# Side-chain substitutions in an antibody Fv against the ATP synthase CF1 epsilon subunit

The target was the epsilon subunit of chloroplast ATP synthase (CF1) from Eustigmatophyceae. Its binding site spanned strands and loops in the N-terminal region, helices in the C-terminal region, and the tail of the chain.

Target sequence: MLLKTKIIATNRTVEHKVQQAVLPTLSGEIGILPNHIPILTGLETGVVRLKIDGRWLPIIIVDGIAKVNNNELVLIVRILEEIQDLGEITLDQAKQALTEATEACTKATNPKDRLLATINFRRTLARYQALAFSANSSQI

Starting Fv: VH: QVQLQQSGPDVVRPGVSVKISCKGSGYGFDALYTHWVKQSHAKSLEWIGVINFEKGKTKYNQKFKGKAAITVDKSSSTAYLELARLTSEDSAIYYCASNFGDNGMEYWGQGTSVTVSS VL: DIVLTQSPATLSVTPGDSVSLSCRASQTVAFLLHWYQQKSHESPRLLIKYVVELASGIPSRFSGSGSGTDFTLSINSVETEDFGMYFCQQSESYPYTFGAGTKLELK

Structure prediction before any mutation:
Amino acid sequence: MLLKTKIIATNRTVEHKVQQAVLPTLSGEIGILPNHIPILTGLETGVVRLKIDGRWLPIIIVDGIAKVNNNELVLIVRILEEIQDLGEITLDQAKQALTEATEACTKATNPKDRLLATINFRRTLARYQALAFSANSSQI
Amino acid sequence: QVQLQQSGPDVVRPGVSVKISCKGSGYGFDALYTHWVKQSHAKSLEWIGVINFEKGKTKYNQKFKGKAAITVDKSSSTAYLELARLTSEDSAIYYCASNFGDNGMEYWGQGTSVTVSS
Amino acid sequence: DIVLTQSPATLSVTPGDSVSLSCRASQTVAFLLHWYQQKSHESPRLLIKYVVELASGIPSRFSGSGSGTDFTLSINSVETEDFGMYFCQQSESYPYTFGAGTKLELK
């Protein structure tokens, strides 16, 4: 049994039939299996994981909502990035960017800078996590 | 959510081996990396190694090469830790723990006590 | 191997106190530093990942900061349920390593 999945961003729609989906929701990660009960939930910036043909595909999203109904999962997001969209960014470059983002969170001295640093940290973390999952990692 | 259930405690004699199981359940479990961690009664935590559940590839702490073997059985959603040629220094609580790569270890089994008795 | 040195070894406090626990790495671990709580007879529980991000379900009185080699876990207004062991752990390089822990106990 497969779950029809659409991810809709401003200028792009991605469609897959998936065995499972793992979503970064506001209350933590949740799993969606085929024939899941209807839900509507907010999404945080993070990595959506889709199981397709026995393999997991990571997709980076920035803010959105998820709706499940009639064995269809629809994500409406502000930004969608796949690994191919990141170009030639290496895992080491993504680690460096995330190191800088973490330092900015630590150094923030007022609420506005802290908010901006947190937003950038979450986007940078999602890109790092997707790349670390990909085949260019020296990890297992 | 992901849950990890480990096999029960073992009391064994020196020189034998034991095999500890870690059965996973919940959505996305098979996307996880499974780690094994040793906790001696009065000591800090030691990382033994990790297996990519999907790909079956492993990495070991050099301290445990030749001592530990990590495997998975995809059909039963179970990871295993086998400890060979046990000595009293192997007496400890052994945990399985899982994450999505470089994250902290978010999901933990309840622990399996291994006691090596002379 | 990367050595993580936690200090103090024991921290005795009264509920309501605010505290900071230190973790120092023998070489940079960048952002790959995580914190765990372990209560008596329980498994470790992830508190903070990537230095600053609270794990799911962790109260906002917990926070993390630091970079490179020096890291801090802060607890604002300790509650009685917070007593136990606290460990830092790095995932920058294999083997992953843990600190020896800080025991947070009632004064």
């Amino acid at each position: 049994m497969l779950l029809k999945t659409k991810i809709i961003a401003t200028n792009r729609t991605v469609e897959h039939k998936v065995q499972q989906a793992v979503l970064p929701t506001l209350s933590g990660e949740i799993g969606i299996l085929p024939n899941h009960i209807p839900i509507l939930t907010g999404l945080e910036t993070g990595v959506v994981r889709l199981k397709i043909d026995g393999r997991w595909l990571p997709i980076i999203i920035v803010d959105g909502i998820a709706k499940v109904n009639n064995n269809e999962l629809v994500l409406i997001v502000r930004i969608l990035e796949e690994i191919q969209d990141l170009g030639e960014i290496t895992l080491d470059q993504a680690k460096q960017a995330l190191t800088e983002a973490t330092e900015a969170c630590t150094k923030a001295t007022n609420p506005k800078d802290r908010l901006l640093a947190t937003i950038n940290f979450r986007r940078t973390l999602a890109r790092y996590q997707a790349l670390a999952f990909s085949a260019n990692s020296s990890q297992i | 959510q992901v849950q990890l259930q480990q096999s029960g405690p073992d009391v064994v004699r020196p020189g034998v081996s034991v095999k500890i199981s870690c059965k996973g359940s919940g959505y996305g479990f098979d996307a996880l990396y499974t780690h094994w961690v040793k906790q001696s009664h009065a000591k800090s935590l030691e990382w033994i190694g990790v297996i990519n559940f999907e790909k079956g590839k492993t990495k070991y702490n050099q301290k445990f090469k030749g001592k530990a073997a990590i495997t998975v059985d995809k059909s039963s959603s179970t990871a295993y830790l086998e400890l060979a040629r046990l000595t009293s220094e192997d007496s400890a609580i052994y945990y399985c723990a899982s994450n999505f790569g470089d994250n902290g270890m978010e999901y933990w089994g309840q622990g399996t006590s291994v006691t090596v008795s002379s | 191997d990367i050595v993580l040195t936690q200090s103090p070894a024991t921290l005795s406090v009264t509920p309501g106190d605010s505290v900071s626990l230190s973790c120092r790495a023998s070489q940079t671990v960048a952002f790959l530093l995580h914190w765990y709580q372990q209560k008596s007879h329980e498994s470790p529980r992830l508190l903070i990942k990537y230095v600053v991000e609270l794990a799911s379900g962790i109260p906002s009185r917990f926070s993390g900061s630091g970079s490179g080699t020096d890291f801090t876990l802060s607890i604002n207004s300790v509650e009685t349920e917070d007593f136990g062991m606290y460990f830092c752990q790095q995932s920058e390089s294999y083997p992953y390593t843990f600190g020896a822990g800080t025991k947070l106990e009632l004064k």

All structures and binding changes described here were computed rather than measured. Numbering is sequential along each chain; binder residues are marked heavy or light, and all others belong to the target. Each step modified the best design so far, termed the reference.

## Step 1

Heavy D30G, A31V and E54K gave far weaker predicted binding than the starting design, which remained the reference. Heavy Asp30 had formed a salt bridge with Lys51 and, with heavy Ala31, rested against Trp56, which heavy Glu54 only grazed. Removing acidic groups near a lysine may have been costly, but the variant could not be placed reliably.

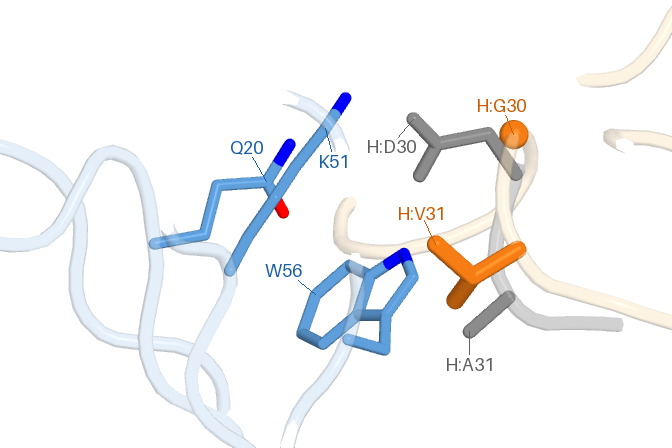
Heavy D30G and A31V overlaid on the earlier pose near Gln20, Lys51 and Trp56, with old side chains gray, new ones orange and target residues blue. Here and below, any dashes link polar atoms that lie close in one sampled model; the discussion ignores those that don't recur across predictions.

## Step 2

Predicted affinity after heavy D102M and light F31W was greatly reduced, and both were discarded. Heavy Met102 still touched Tyr128 but lacked the aspartate's hydrogen bond to it. Light Trp31 kept Leu98 and Tyr128 while losing Lys95 and Thr99. The pose shifted, and either substitution could have been responsible.

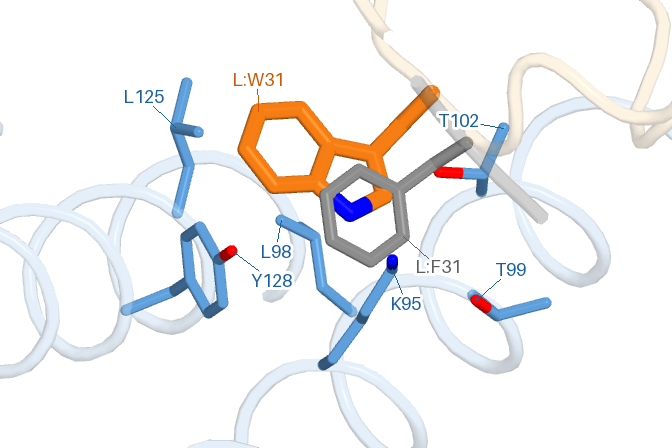
Light F31W beside Lys95, Leu98, Thr99 and Tyr128.

## Step 3

Introduced together, heavy E54W and light F31Y were a setback for predicted binding and were dropped. Heavy Trp54 gained contact with Phe133, but light Tyr31 exchanged the phenylalanine's helical contacts for Thr102 alone. The original niche may accommodate an added hydroxyl poorly.

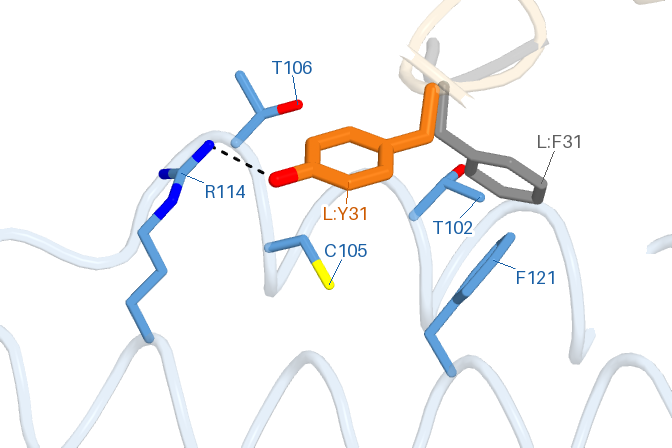
Light F31Y near Thr102, Cys105 and Phe121, with the old binder overlaid on the new pose.

## Step 4

When heavy Y33H, heavy N103D and light V52L were introduced, predicted binding improved, and the variant became the reference. Heavy His33 preserved the contact with Ile140, and heavy Asp103 the hydrogen bond to Gln129. Light Leu52 added Cys105 to the valine's partners, Thr102 and Phe121. Fuller hydrophobic packing plausibly helped, although its contribution was not isolated.

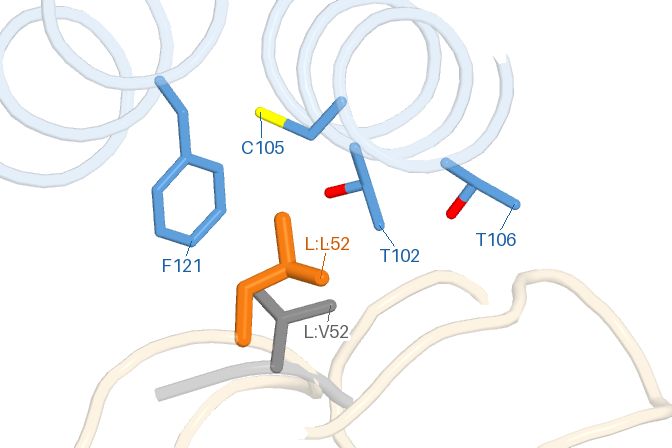
Light V52L beside Thr102, Cys105 and Phe121.

## Step 5

Incorporating heavy F29M, heavy F100L and light L52F scarcely altered predicted affinity, so the reference stood. Light Phe52 met the same residues as leucine, while heavy Leu100 kept Arg49 but lost Glu29. Heavy position 29 had no persistent contact before or after.

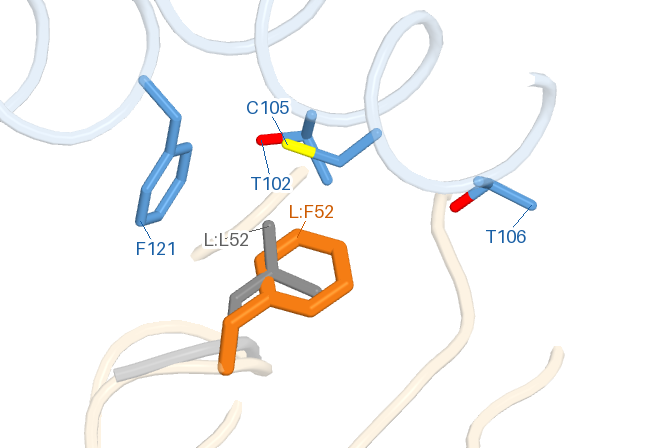
Light L52F beside Thr102, Cys105 and Phe121.

## Step 6

The variant with heavy A31I and E106P was predicted to bind more strongly and became the reference. Where alanine had touched only Trp56, heavy Ile31 also reached Arg49 and Phe133, suggesting a better-filled aromatic patch. Heavy position 106 made no lasting contact in either form, though proline might have acted through loop shape or charge removal. Heavy Asp103 lost its hydrogen bond to Gln129.

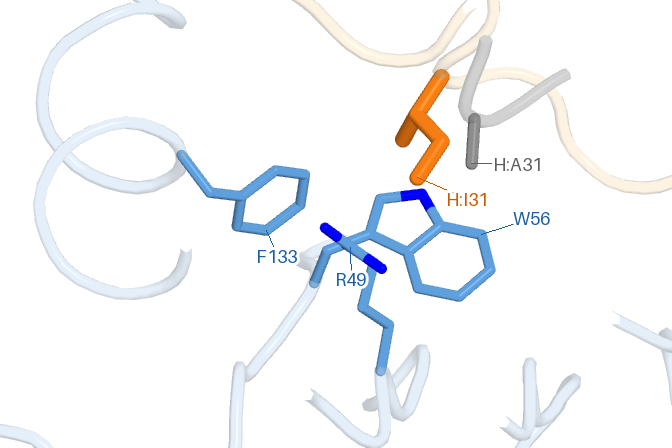
Heavy A31I beside Arg49, Trp56 and Phe133.

## Step 7

Against the reference, heavy H33W with light L52H was computed to be weaker and was rejected. Heavy Trp33 retained Ile140, but heavy Val50 and Asn52 lost it, perhaps crowded out by the indole. Light His52 kept the leucine's contacts and added a hydrogen bond to the Thr102 backbone, although its polarity may have suited this patch less well.

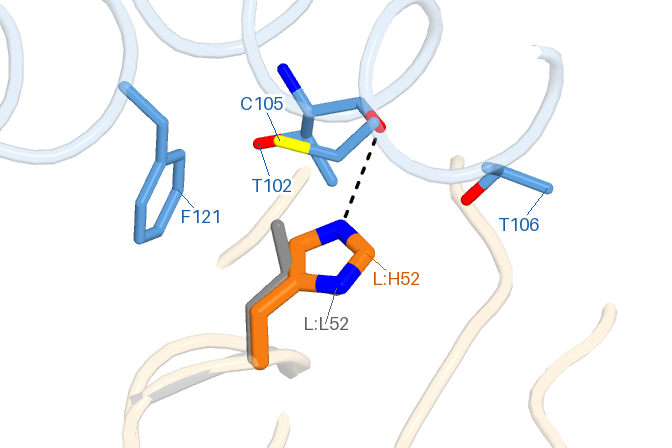
Light L52H beside Thr102, Cys105 and Phe121.

## Step 8

Modelled affinity after heavy I31P and D103E was essentially unchanged, and neither was kept. Heavy Pro31 gave up Arg49 but held Trp56 and Phe133, possibly the more important partners. Heavy Glu103, like the aspartate, only brushed Gln129.

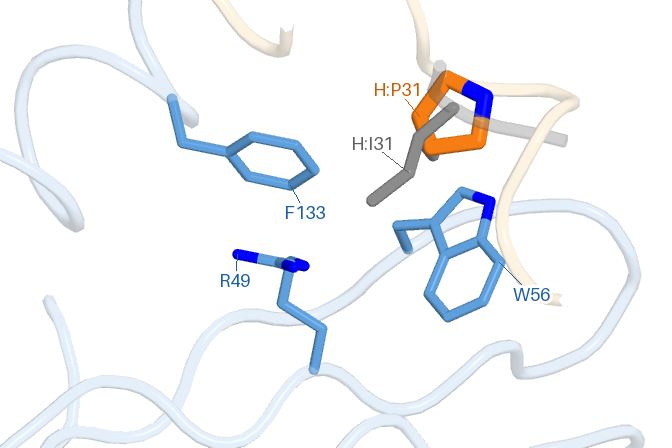
Heavy I31P beside Arg49, Trp56 and Phe133.

## Step 9

Heavy F29Y and H33A set predicted binding back and were discarded. Heavy Ala33 was apparently too short to maintain the histidine's contact with Ile140. Heavy position 29 remained unengaged, while heavy Asp102 switched its hydrogen bond from Tyr128 to Gln129.

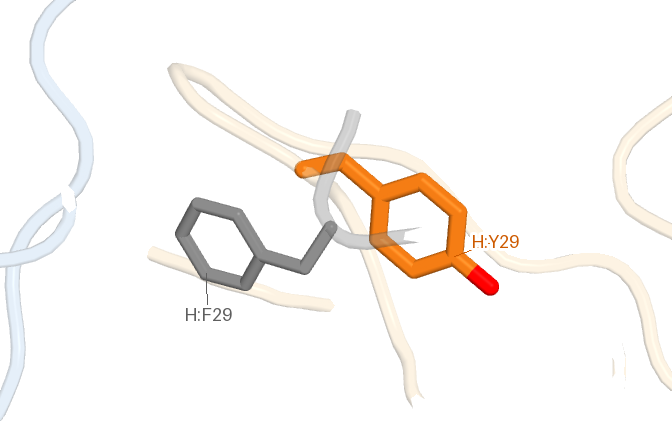
Heavy F29Y, with the old binder overlaid on the new pose and no target residue close enough to draw.

## Step 10

When heavy F29L and light L32A were introduced, predicted binding held about steady, and the reference was retained. Heavy position 29 again had no stable partner, and light Ala32 forfeited only glancing contacts with Lys95 and Tyr128, suggesting that both positions were peripheral.

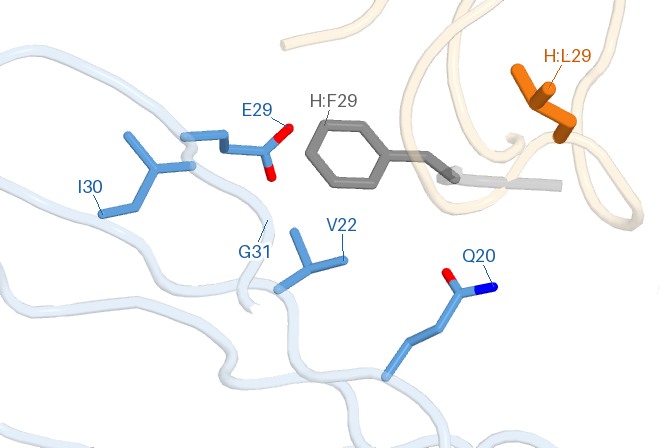
Heavy F29L with Gln20, Val22 and Glu29.

## Step 11

Incorporating heavy G28L and light E53W reduced predicted affinity, and neither was adopted. Heavy Leu28 traded the glycine's backbone hydrogen bond to Gln20 for contact with Val22. Light Trp53 removed a like-charge pairing with Glu44 and lay against Phe121, Arg122 and Leu125. These largely favorable-looking changes did not explain the decline.

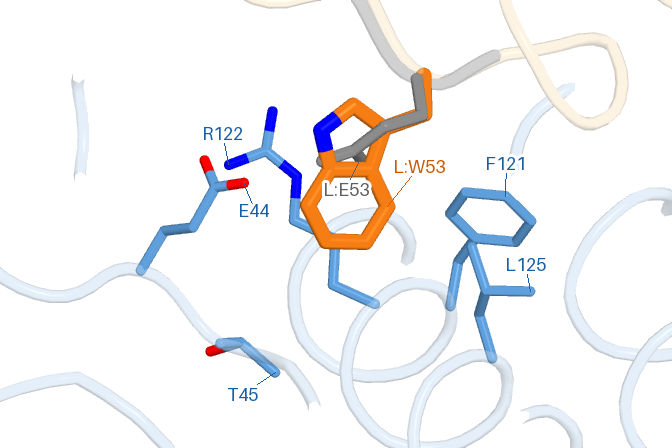
Light E53W beside Glu44, Phe121, Arg122 and Leu125.

## Step 12

The variant with heavy D30L and light L52S was predicted to bind far more weakly and was rejected. Heavy Leu30 lost the Lys51 salt bridge and met Gln20, Val22 and Gly31 in a shifted pose, in which heavy Ile31 left Trp56 and Phe133. Light Ser52 merely skimmed Phe121, so both chains surrendered hydrophobic packing, a likely source of the loss.

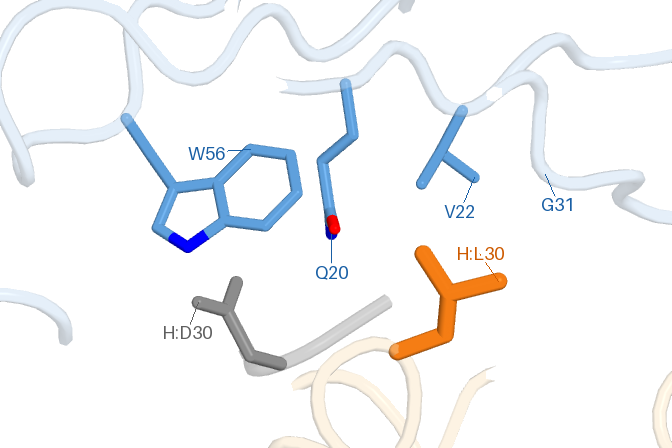
Heavy D30L near Gln20, Val22 and Gly31, with the old binder overlaid on the new pose.

## Step 13

Relative to the reference, heavy I31N with light Y94W was computed to be far weaker and was dropped. Heavy Asn31 kept Trp56 but lost Arg49 and Phe133, consistent with a polar amide fitting an aromatic patch poorly. Light Trp94 turned a marginal contact with Ile140 into firm packing, but its separate effect was unknown.

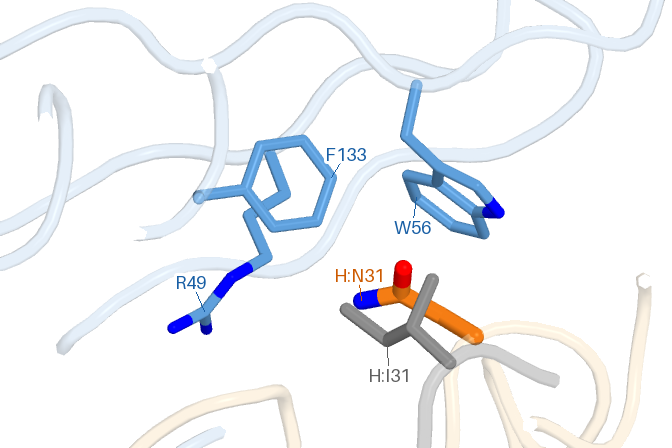
Heavy I31N beside Arg49, Trp56 and Phe133.

## Step 14

Predicted affinity after heavy I31L and light Y50R was sharply reduced, leaving the reference in place. Both positions kept their partners, although heavy Asp102 lost its hydrogen bond to Tyr128, and light Ser56 its bond to the Gly28 backbone. Charged light Arg50 may have been ill suited to Leu125, but the altered branching of heavy Leu31 could also have mattered.

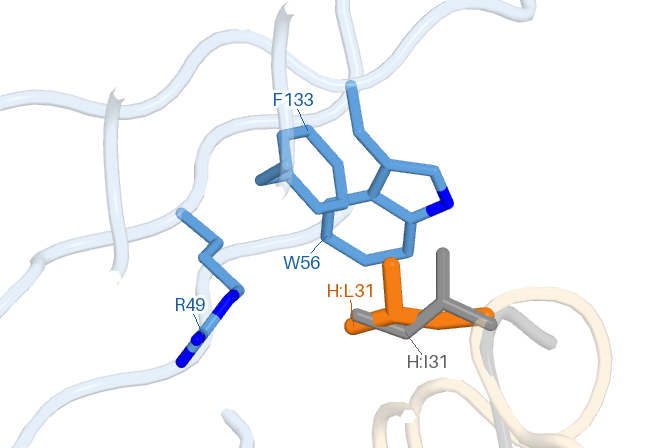
Heavy I31L beside Arg49, Trp56 and Phe133.

## Step 15

Light L52Y and Y94D were a large setback for predicted binding and were discarded. Light Tyr52 gained a hydrogen bond to Thr106 but lost Cys105, and neighboring light Val51 lost Thr102. Light Asp94 abandoned a faint contact with Ile140. Disturbed helical packing or a new charge near the target's tail could have been responsible.

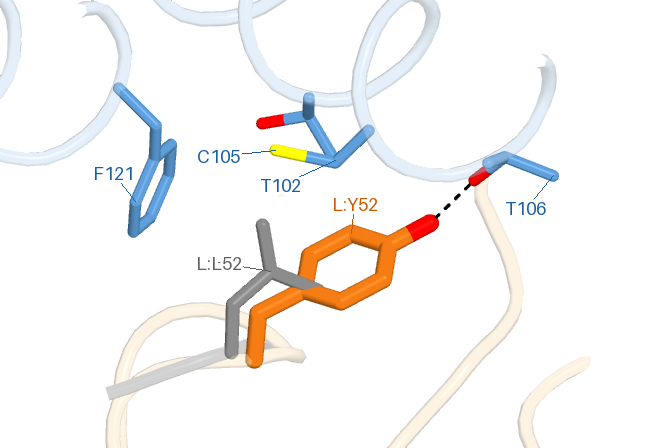
Light L52Y beside Thr102, Cys105, Thr106 and Phe121.

## Step 16

When heavy G28F and N99A were introduced, predicted binding improved, and both were kept. Heavy Phe28 spread across Val22, Glu29, Ile30 and Gly31, while heavy Tyr27 took over the glycine's backbone hydrogen bond to Gln20. Heavy Asp103 regained its bond to Gln129, and heavy Asp30 lost its salt bridge. The ring's broad packing probably helped, although heavy position 99, without stable contacts in either form, may have contributed indirectly.

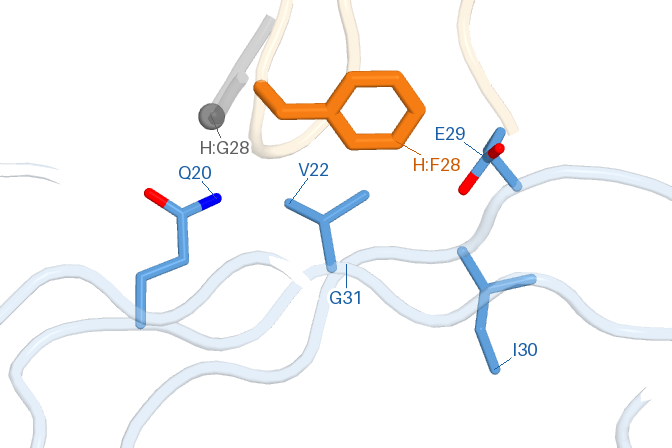
Heavy G28F beside Gln20, Val22, Glu29, Ile30 and Gly31.

## The final design and the target's preferences

The best design emerged from step 16 and was predicted to bind far more strongly than the starting Fv, with a confidently modelled interface. It carried heavy G28F, A31I, Y33H, N99A, N103D and E106P, together with light V52L.

Final Fv: VH: QVQLQQSGPDVVRPGVSVKISCKGSGYFFDILHTHWVKQSHAKSLEWIGVINFEKGKTKYNQKFKGKAAITVDKSSSTAYLELARLTSEDSAIYYCASAFGDDGMPYWGQGTSVTVSS VL: DIVLTQSPATLSVTPGDSVSLSCRASQTVAFLLHWYQQKSHESPRLLIKYVLELASGIPSRFSGSGSGTDFTLSINSVETEDFGMYFCQQSESYPYTFGAGTKLELK

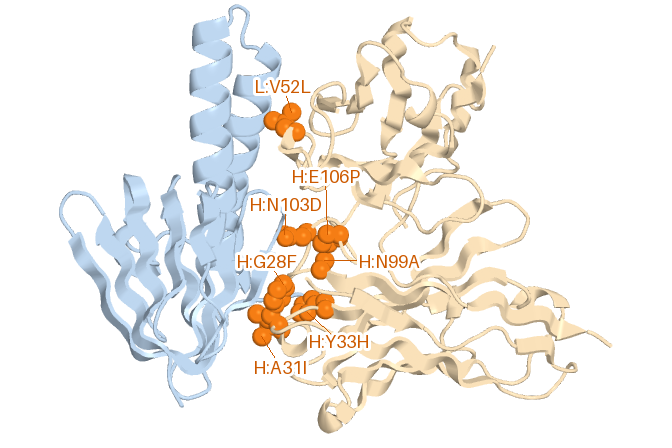
The final complex, with the target pale blue, the binder pale orange and substituted side chains as orange spheres.

The predictions favored nonpolar packing across several patches, although grouped substitutions left each preference an inference. In the heavy chain, this meant aromatic rings at positions 27 and 28 over the target's strands, a compact hydrophobic residue such as isoleucine at 31 against Trp56 and Phe133, and a medium-sized ring at 33 against Ile140. In the light chain, the target's helices were best matched by phenylalanine at 31, tyrosine at 50, and leucine or perhaps phenylalanine at 52. Polar support came from heavy Asp102 and Asp103, hydrogen-bonded to Tyr128 and Gln129, and from light Glu53 and Glu92, paired with Arg122 and Lys95.

The predictions argued against polar residues at heavy 31 or light 52, larger rings at light 31, extremes of size at heavy 33, and replacing heavy Asp30 or Asp102. Added bulk was not sufficient in itself, since every variant that introduced tryptophan was predicted to bind more weakly.